Biochemist: What is the starting design, and how does it sit?

Structural biologist: It is an 85-residue minibinder against a thioredoxin-like fold domain-containing protein from an unclassified Marinobacterium. Every structure and outcome here is predicted, with nothing measured experimentally.

Biochemist: The target reads: MLSTLLRASKKAITPALALAGAMLLSPISVQADELLRAENLQKLATEHPNEVIVLMVSADGCSFCITVKNDFLGPLQKSDGAPPIRILDLSSNKPVIDFNGESRSSTEVANALKGKFTPTILFVDGKGNHLSKKIVGVNTPEFYGYYIDEAIKESRQALN

The starting binder reads: QRLVATYNPKPGAPGPIREDPDGILLYDEASGRFVKIPNEQIDSRDNDHLIFPLSDGRYIILVYNDDTDEERVYLFEDGELRRIN

Predicted structure:
Amino acid sequence: MLSTLLRASKKAITPALALAGAMLLSPISVQADELLRAENLQKLATEHPNEVIVLMVSADGCSFCITVKNDFLGPLQKSDGAPPIRILDLSSNKPVIDFNGESRSSTEVANALKGKFTPTILFVDGKGNHLSKKIVGVNTPEFYGYYIDEAIKESRQALN
Amino acid sequence: QRLVATYNPKPGAPGPIREDPDGILLYDEASGRFVKIPNEQIDSRDNDHLIFPLSDGRYIILVYNDDTDEERVYLFEDGELRRIN
């Protein structure tokens, strides 16, 4: 009886490995419909060489940030050939690995990229260099989608 | 400069703010027309700008320089632009 219980305890360690495997099986792909928070910009740059990285500076209590996510960036992410889109969430306390591989706050990353105001859309290369003029605020909501599309086009031209 | 080129508003008249290559167009309720603020008047080519329409038909315009951290705040009222900070 005692030896059988000890062997069952060794099998209990197996559930921890299965849980670790389950954590690996619940990846980013499950959230393909949602805009992703910026977690590791250096890794993102490596995964998308020679592509514009679209970063949105956002915070809680920013009503135009909701509009930008729902009406512009969400639909853009679903389009064919969309660039990688990530949210620099100033209201999050989770760290961000910057383009140099350093752990920073979202605010530190946004400030280093000249993203002072919310909403701001940044169009950068894999080193955090601006490929086209950032879009600060939502001054003309009816042209906002056109400005995003033109900035992506300009950014892709600058990479070629 | 004397650049006076203006875009016509798109059909279906969007809100009170337009932007074109030469400047910012603000709808002025007093005159019933768009008034153009040339880029050089507020340095909008070299600075960030945020435009806040007020409920009384006036506008607050924040102009921010990324390199110097300079903030300029303007009031647009009755077709005229005035710095207020």

Structural biologist: The binder's fourth strand hydrogen-bonds to target Asn139 through the backbone of His49 and Ile51. Binder Leu50, Leu62 and Tyr64 rest against target Phe117, while binder Asp48 and Asp66 form salt bridges with target Lys134.

Biochemist: Would you expect Glu19→Gln/Arg45→Glu/Tyr64→Phe to help the binder engage?

Structural biologist: No, it should hinder engagement greatly. Glu19 originally hydrogen-bonds to target Asn139, and Tyr64 lies against target Lys116 and Phe117. The mutant has no reliable pose, leaving the cause open.

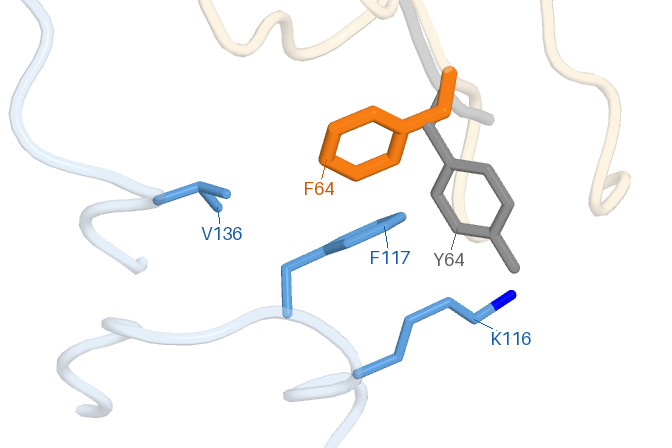
Tyr64→Phe beside target Lys116, Phe117 and Val136, with the old side chain gray, the new orange and target residues blue. The close-ups each come from a single predicted structure, whose polar contacts are dashed; the text goes by what most predictions agree on, which may be fewer bonds.

Biochemist: Does Ile17→Asn/Glu19→His/Arg45→Glu make it stickier?

Structural biologist: No, it is predicted to be less sticky. Polar Asn17 gives up isoleucine's packing on target Thr140, and His19 only grazes target Tyr147 instead of bonding to Asn139. The binder shifts, and its Gly15 loses a backbone hydrogen bond to target Glu142.

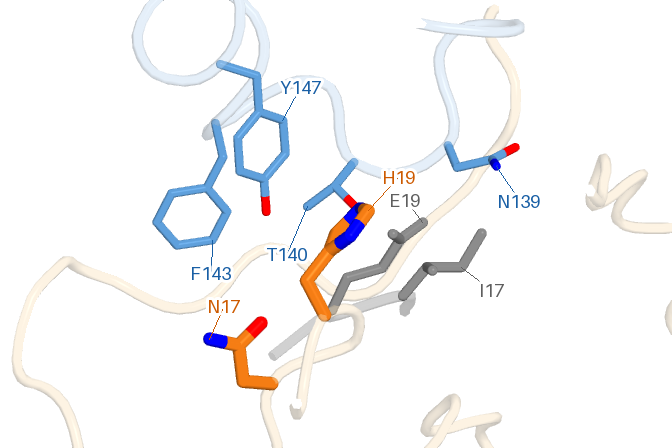
Glu19→His and Ile17→Asn near target Asn139, Thr140 and Tyr147.

Biochemist: Would Pro14→Lys/Pro16→Trp/Ile51→Val bind more weakly or strongly than the best design so far?

Structural biologist: More weakly, by prediction. Lys14 loses proline's contact with target Glu142, and Gly15's bond there goes too; perhaps the prolines shape this loop. The smaller Val51 keeps the backbone bond to target Asn139 but not the packing.

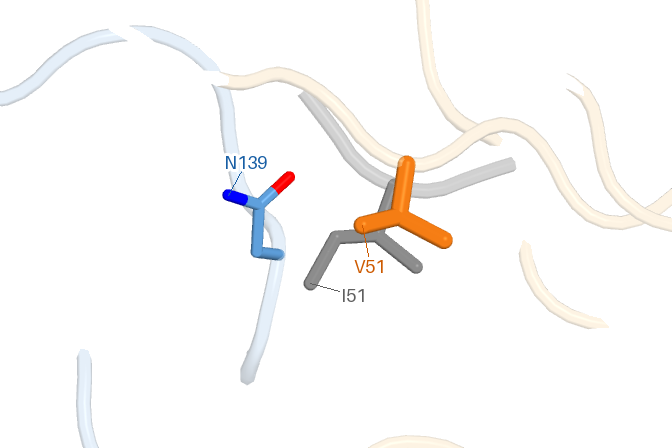
Ile51→Val beside target Asn139.

Biochemist: Does Glu19→Asp/Tyr64→Asp help or hurt?

Structural biologist: It is predicted to hurt badly, with no dependable pose. Aspartate shortens the reach toward target Asn139 and replaces the ring against target Phe117 with a charge. Either could matter.

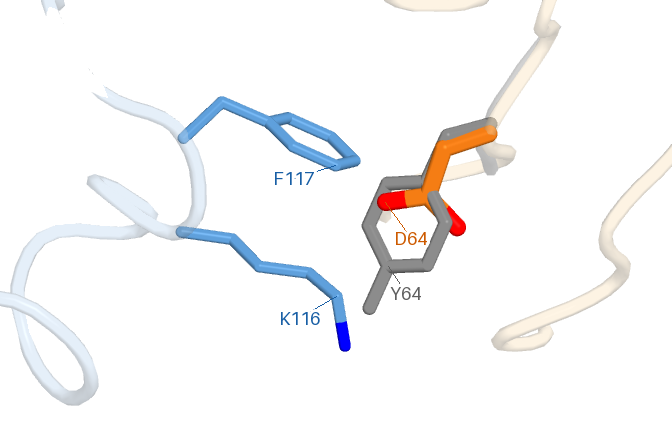
Tyr64→Asp, overlaid on the earlier pose, near target Lys116 and Phe117.

Biochemist: Where does Asp48→Phe/Asp66→Tyr land against the best design so far?

Structural biologist: Far below it in the predictions, with no settled placement. Both aspartates pair with target Lys134, and uncharged rings cannot replace those salt bridges, a plausible cause.

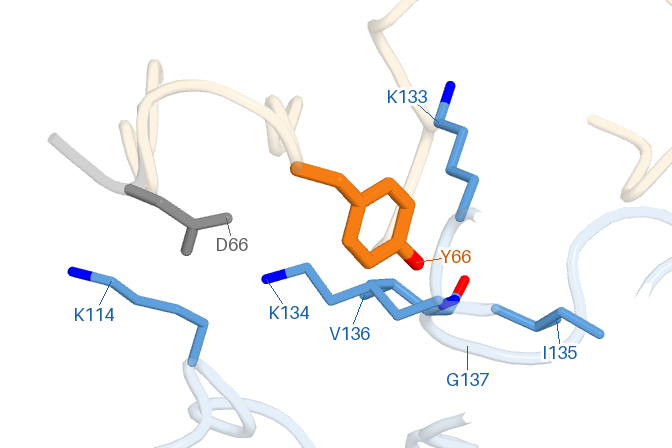
Asp66→Tyr, overlaid on the earlier pose, near target Lys114, Lys134 and Val136.

Biochemist: Does Ile17→Val/Glu19→Leu enhance affinity?

Structural biologist: No, predicted affinity is diminished. Val17 only brushes target Thr140 and its neighbors. Leu19 packs there instead, but its side chain cannot hydrogen-bond to target Asn139, which may be the cost.

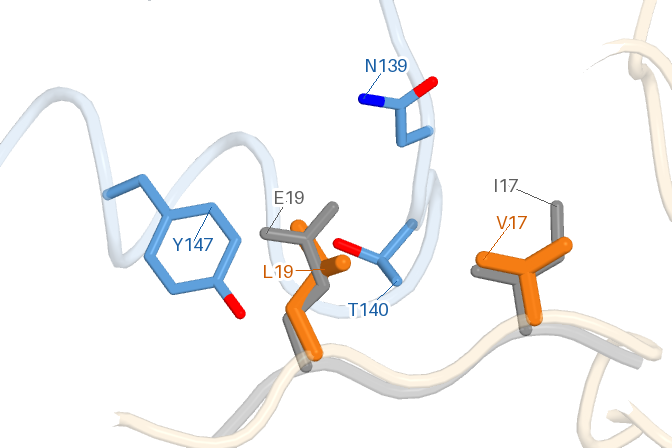
Ile17→Val and Glu19→Leu near target Asn139, Thr140 and Tyr147.

Biochemist: Should Ile51→Arg/Tyr64→Phe help engagement?

Structural biologist: No, it should hinder it severely, and no trustworthy pose emerges. Arginine brings a long, charged chain where isoleucine fits against target Asn139. Tyr64→Phe, which removes a hydroxyl near target Lys116, features in another large drop, but again not alone.

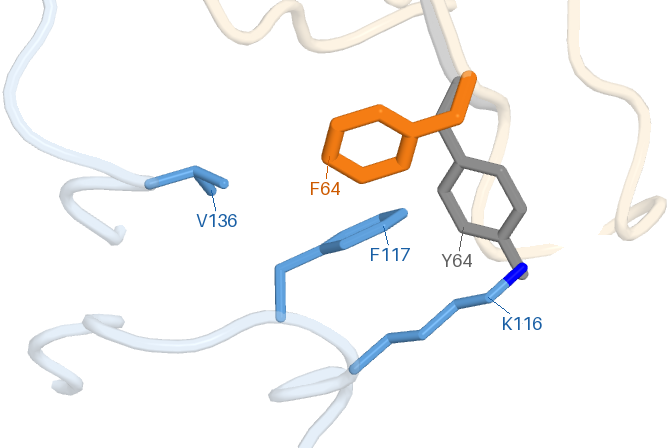
Tyr64→Phe near target Lys116, Phe117 and Val136.

Biochemist: Is Tyr7→Arg/Pro9→His/Gly12→Ser stickier?

Structural biologist: Yes, stickier in the model, and it becomes the best design so far. None of these loop positions had a steady contact. Now the pose shifts: Arg7 meets target Leu76, His9 skims target Phe72, Glu142 and Gly145, and binder Pro11 settles on target Phe143. Recruiting this loop probably helps, though no single edit can take credit.

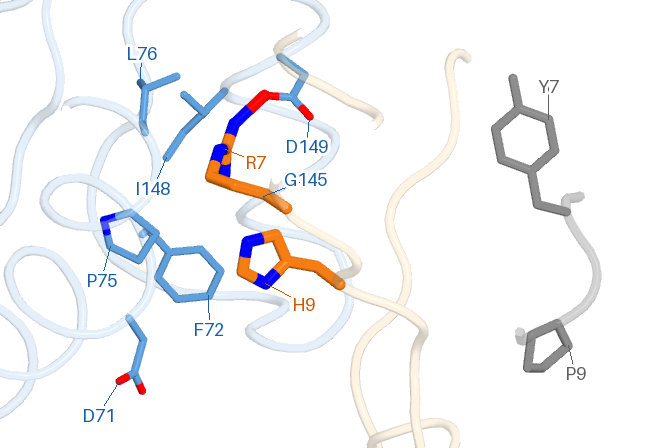
Tyr7→Arg and Pro9→His near target Phe72, Leu76 and Asp149, with the old binder overlaid on the new pose.

Biochemist: Building on that, would Asn47→Asp/Asp48→Asn bind more weakly or strongly?

Structural biologist: Much more weakly, the model suggests. Neutral Asn48 loses the salt bridge to target Lys134 and the packing on Val136, while Asp47 makes no steady contact. Moving the charge one position apparently fails to replace it, despite a new hydrogen bond from binder Tyr64 to target Lys116.

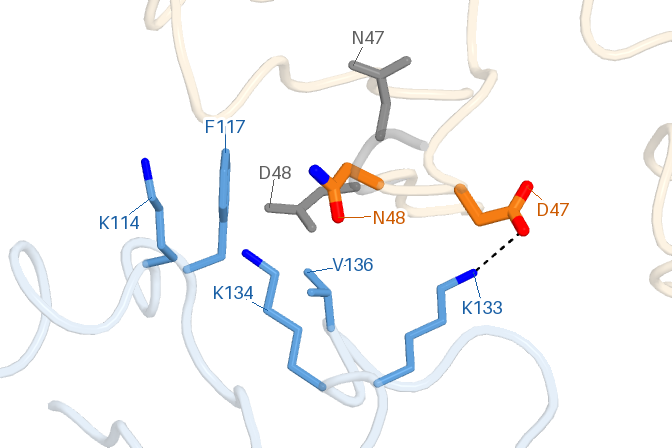
Asp48→Asn and Asn47→Asp near target Lys133, Lys134 and Val136.

Biochemist: Does Glu19→Tyr/Ser44→Ile help or hurt?

Structural biologist: It is predicted to help, and both edits carry forward. Tyr19 retains the hydrogen bond to target Asn139 and adds packing on Thr140, as suits a ring with a polar tip. Ile44 loses serine's faint touch on target Lys133, so tyrosine seems the likelier contributor.

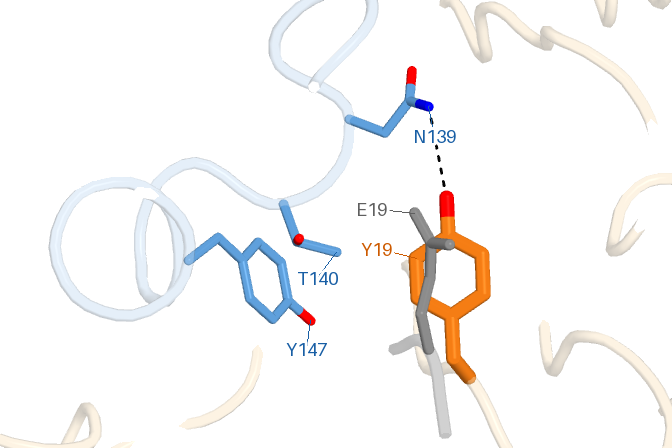
Glu19→Tyr near target Asn139, Thr140 and Tyr147.

Biochemist: Where does Tyr19→Phe/Asp48→Glu/Ile51→Tyr land?

Structural biologist: Far below the best design so far, by prediction, and without a convincing pose. Phe19 lacks the hydroxyl for target Asn139, Tyr51 adds bulk beside that residue, and Glu48 lengthens the partner of target Lys134. Their effects cannot be separated.

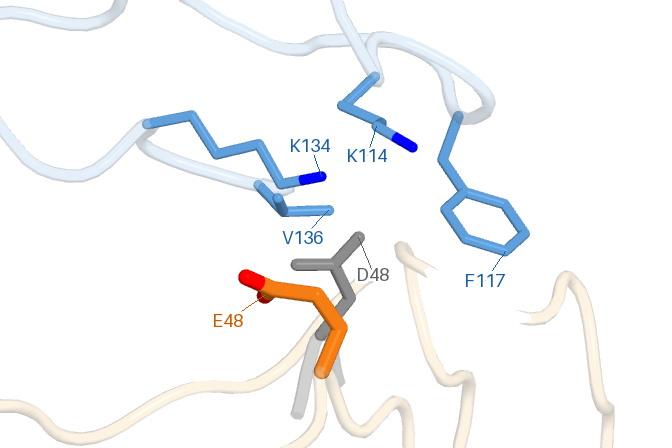
Asp48→Glu near target Phe117, Lys134 and Val136.

Biochemist: Is affinity enhanced with Arg7→Val/Ile17→Glu/Asp48→Glu?

Structural biologist: No, computed affinity falls sharply, and the binder sits differently. Val7 loses arginine's packing on target Leu76 and its salt bridge to Asp149, and Glu17 leaves target Thr140. Glu48 still touches target Lys134 but forms no salt bridge, so charge alone may not suffice.

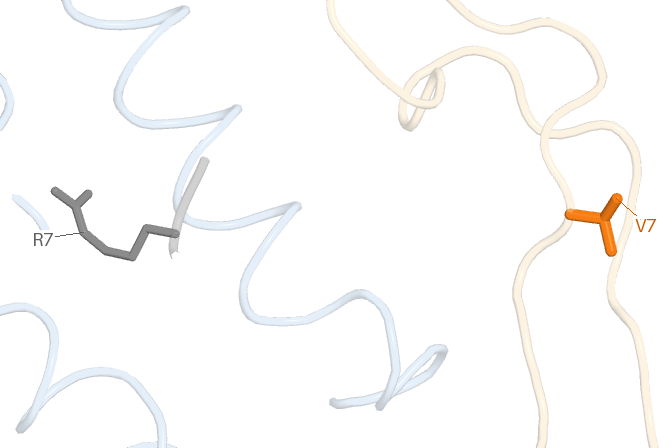
Arg7→Val, with the old binder overlaid on the new pose and no target residue close enough to draw.

Biochemist: Would you expect Ile51→Leu/Tyr64→Gln to aid engagement?

Structural biologist: No, it should hinder it considerably. Leu51 preserves the contacts with target Asn139. Gln64 still touches target Phe117 but leaves Lys116, which pairs with binder Asp69 instead, and binder Tyr19 slips off target Thr140. Losing the broad ring at 64 is a plausible cause.

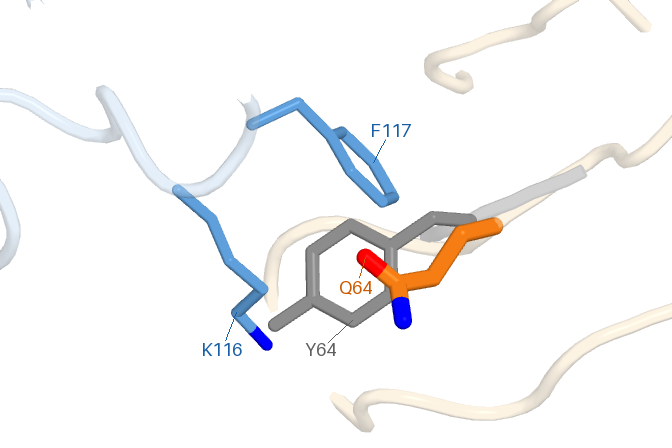
Tyr64→Gln beside target Lys116 and Phe117.

Biochemist: Does Tyr64→Arg/Glu71→Arg make it stickier?

Structural biologist: No, it is modelled as far less sticky, with no reliable pose. Tyr64 packs against target Lys116 and Phe117, and Glu71 grazes them. Arginines there could repel the lysine.

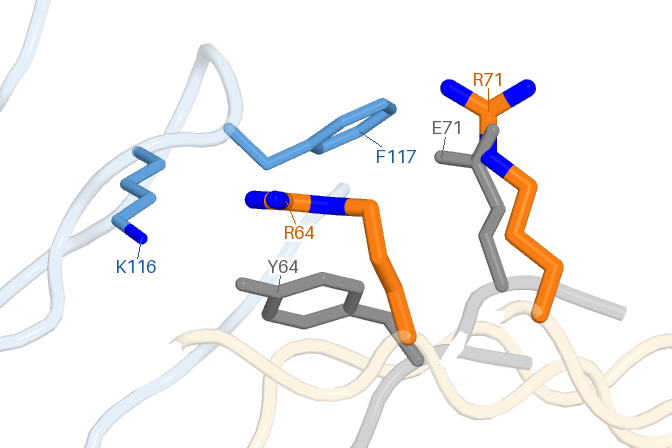
Tyr64→Arg and Glu71→Arg near target Lys116 and Phe117.

Biochemist: Would Arg45→Met/Leu62→Asn/Glu71→Arg bind more weakly or strongly?

Structural biologist: Much more weakly is the prediction, and placement is uncertain. Arg45's backbone bonds to target Lys133, which methionine could also do. I suspect polar Asn62 replacing leucine against target Phe117, or Arg71 near target Lys116.

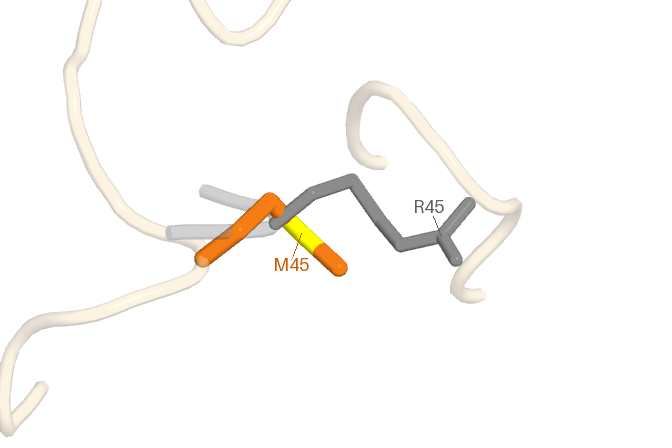
Arg45→Met, with no target residue close enough to draw.

Biochemist: Does Pro16→Thr/Ile17→Val/Val63→Ile help or hurt?

Structural biologist: It helps in the predictions, becoming the best design so far. Val17 keeps the packing on target Thr140, while Thr16 and Ile63 make no steady contact. The pose shifts: binder Arg7 trades target Leu76 and Asp149 for Phe117, binder Pro11 leaves target Phe143, and binder Asn8 reaches target Gly61 and Cys62. Removing a rigid proline may let the loop resettle, but the edited residues' own contacts don't explain the gain.

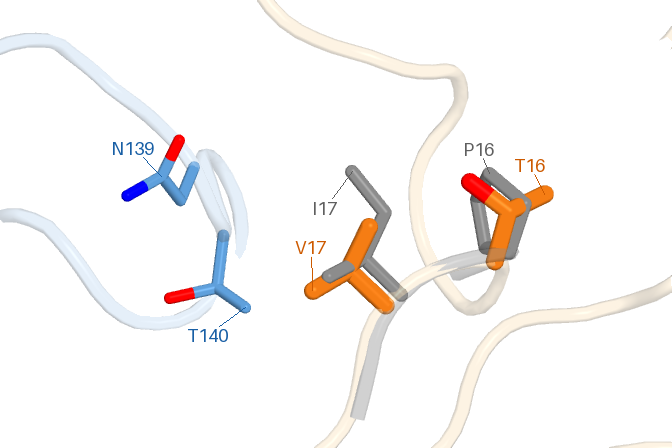
Ile17→Val and Pro16→Thr near target Asn139 and Thr140.

Biochemist: Where does Arg33→Glu/Ser55→Glu land?

Structural biologist: About on par in the predictions, so neither edit is kept. Neither position steadily touches the target, before or after, although binder His49 loses a hydrogen bond to target Asn139.

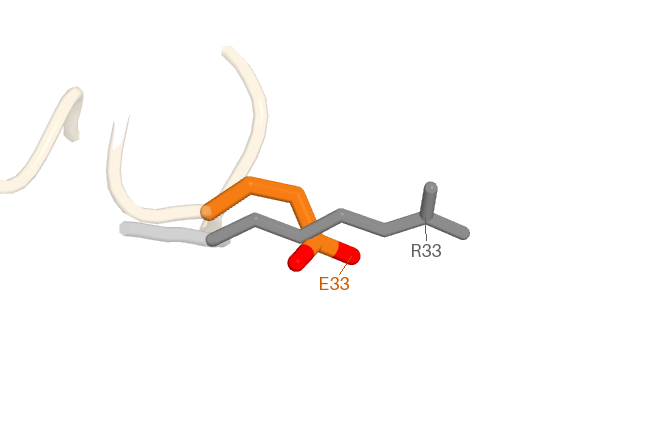
Arg33→Glu, with no target residue close enough to draw.

Biochemist: Which design is best overall?

Structural biologist: The one carrying Tyr7→Arg/Pro9→His/Gly12→Ser/Pro16→Thr/Ile17→Val/Glu19→Tyr/Ser44→Ile/Val63→Ile. It has a confidently modelled interface and is predicted to bind far better than the start.

Its sequence is: QRLVATRNHKPSAPGTVRYDPDGILLYDEASGRFVKIPNEQIDIRDNDHLIFPLSDGRYIILIYNDDTDEERVYLFEDGELRRIN

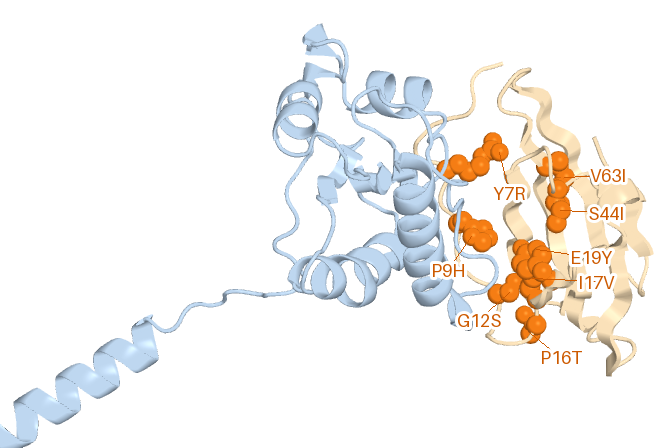
The whole final complex, with the target pale blue, the binder pale orange and side chains that differ from the start as orange spheres.

Biochemist: So what does this target want from a binder?

Structural biologist: The predictions favor keeping the core: backbone bonds from binder His49 and Ile51 to target Asn139, hydrophobic Leu50, Leu62 and Tyr64 against target Phe117, and short acidic Asp48 and Asp66 at target Lys134.

Around it, they favor a small hydrophobic residue at binder position 17 against target Thr140, a side chain at 19 that both packs and hydrogen-bonds, like tyrosine, and Pro14 and Gly15 at target Glu142. They also favor an engaged early loop, with binder Arg7 and His9 pairing backbones with target Thr118, Asn8 reaching target Gly61 and Cys62, and Pro11 nestling against target Phe64, Val138 and Pro141.

They argue against replacing binder Asp48, Ile51 or Tyr64, even conservatively, against polar residues at 17 or 62, and against positive charge near target Lys116. Since every mutant combines edits, these preferences for individual positions remain inferences.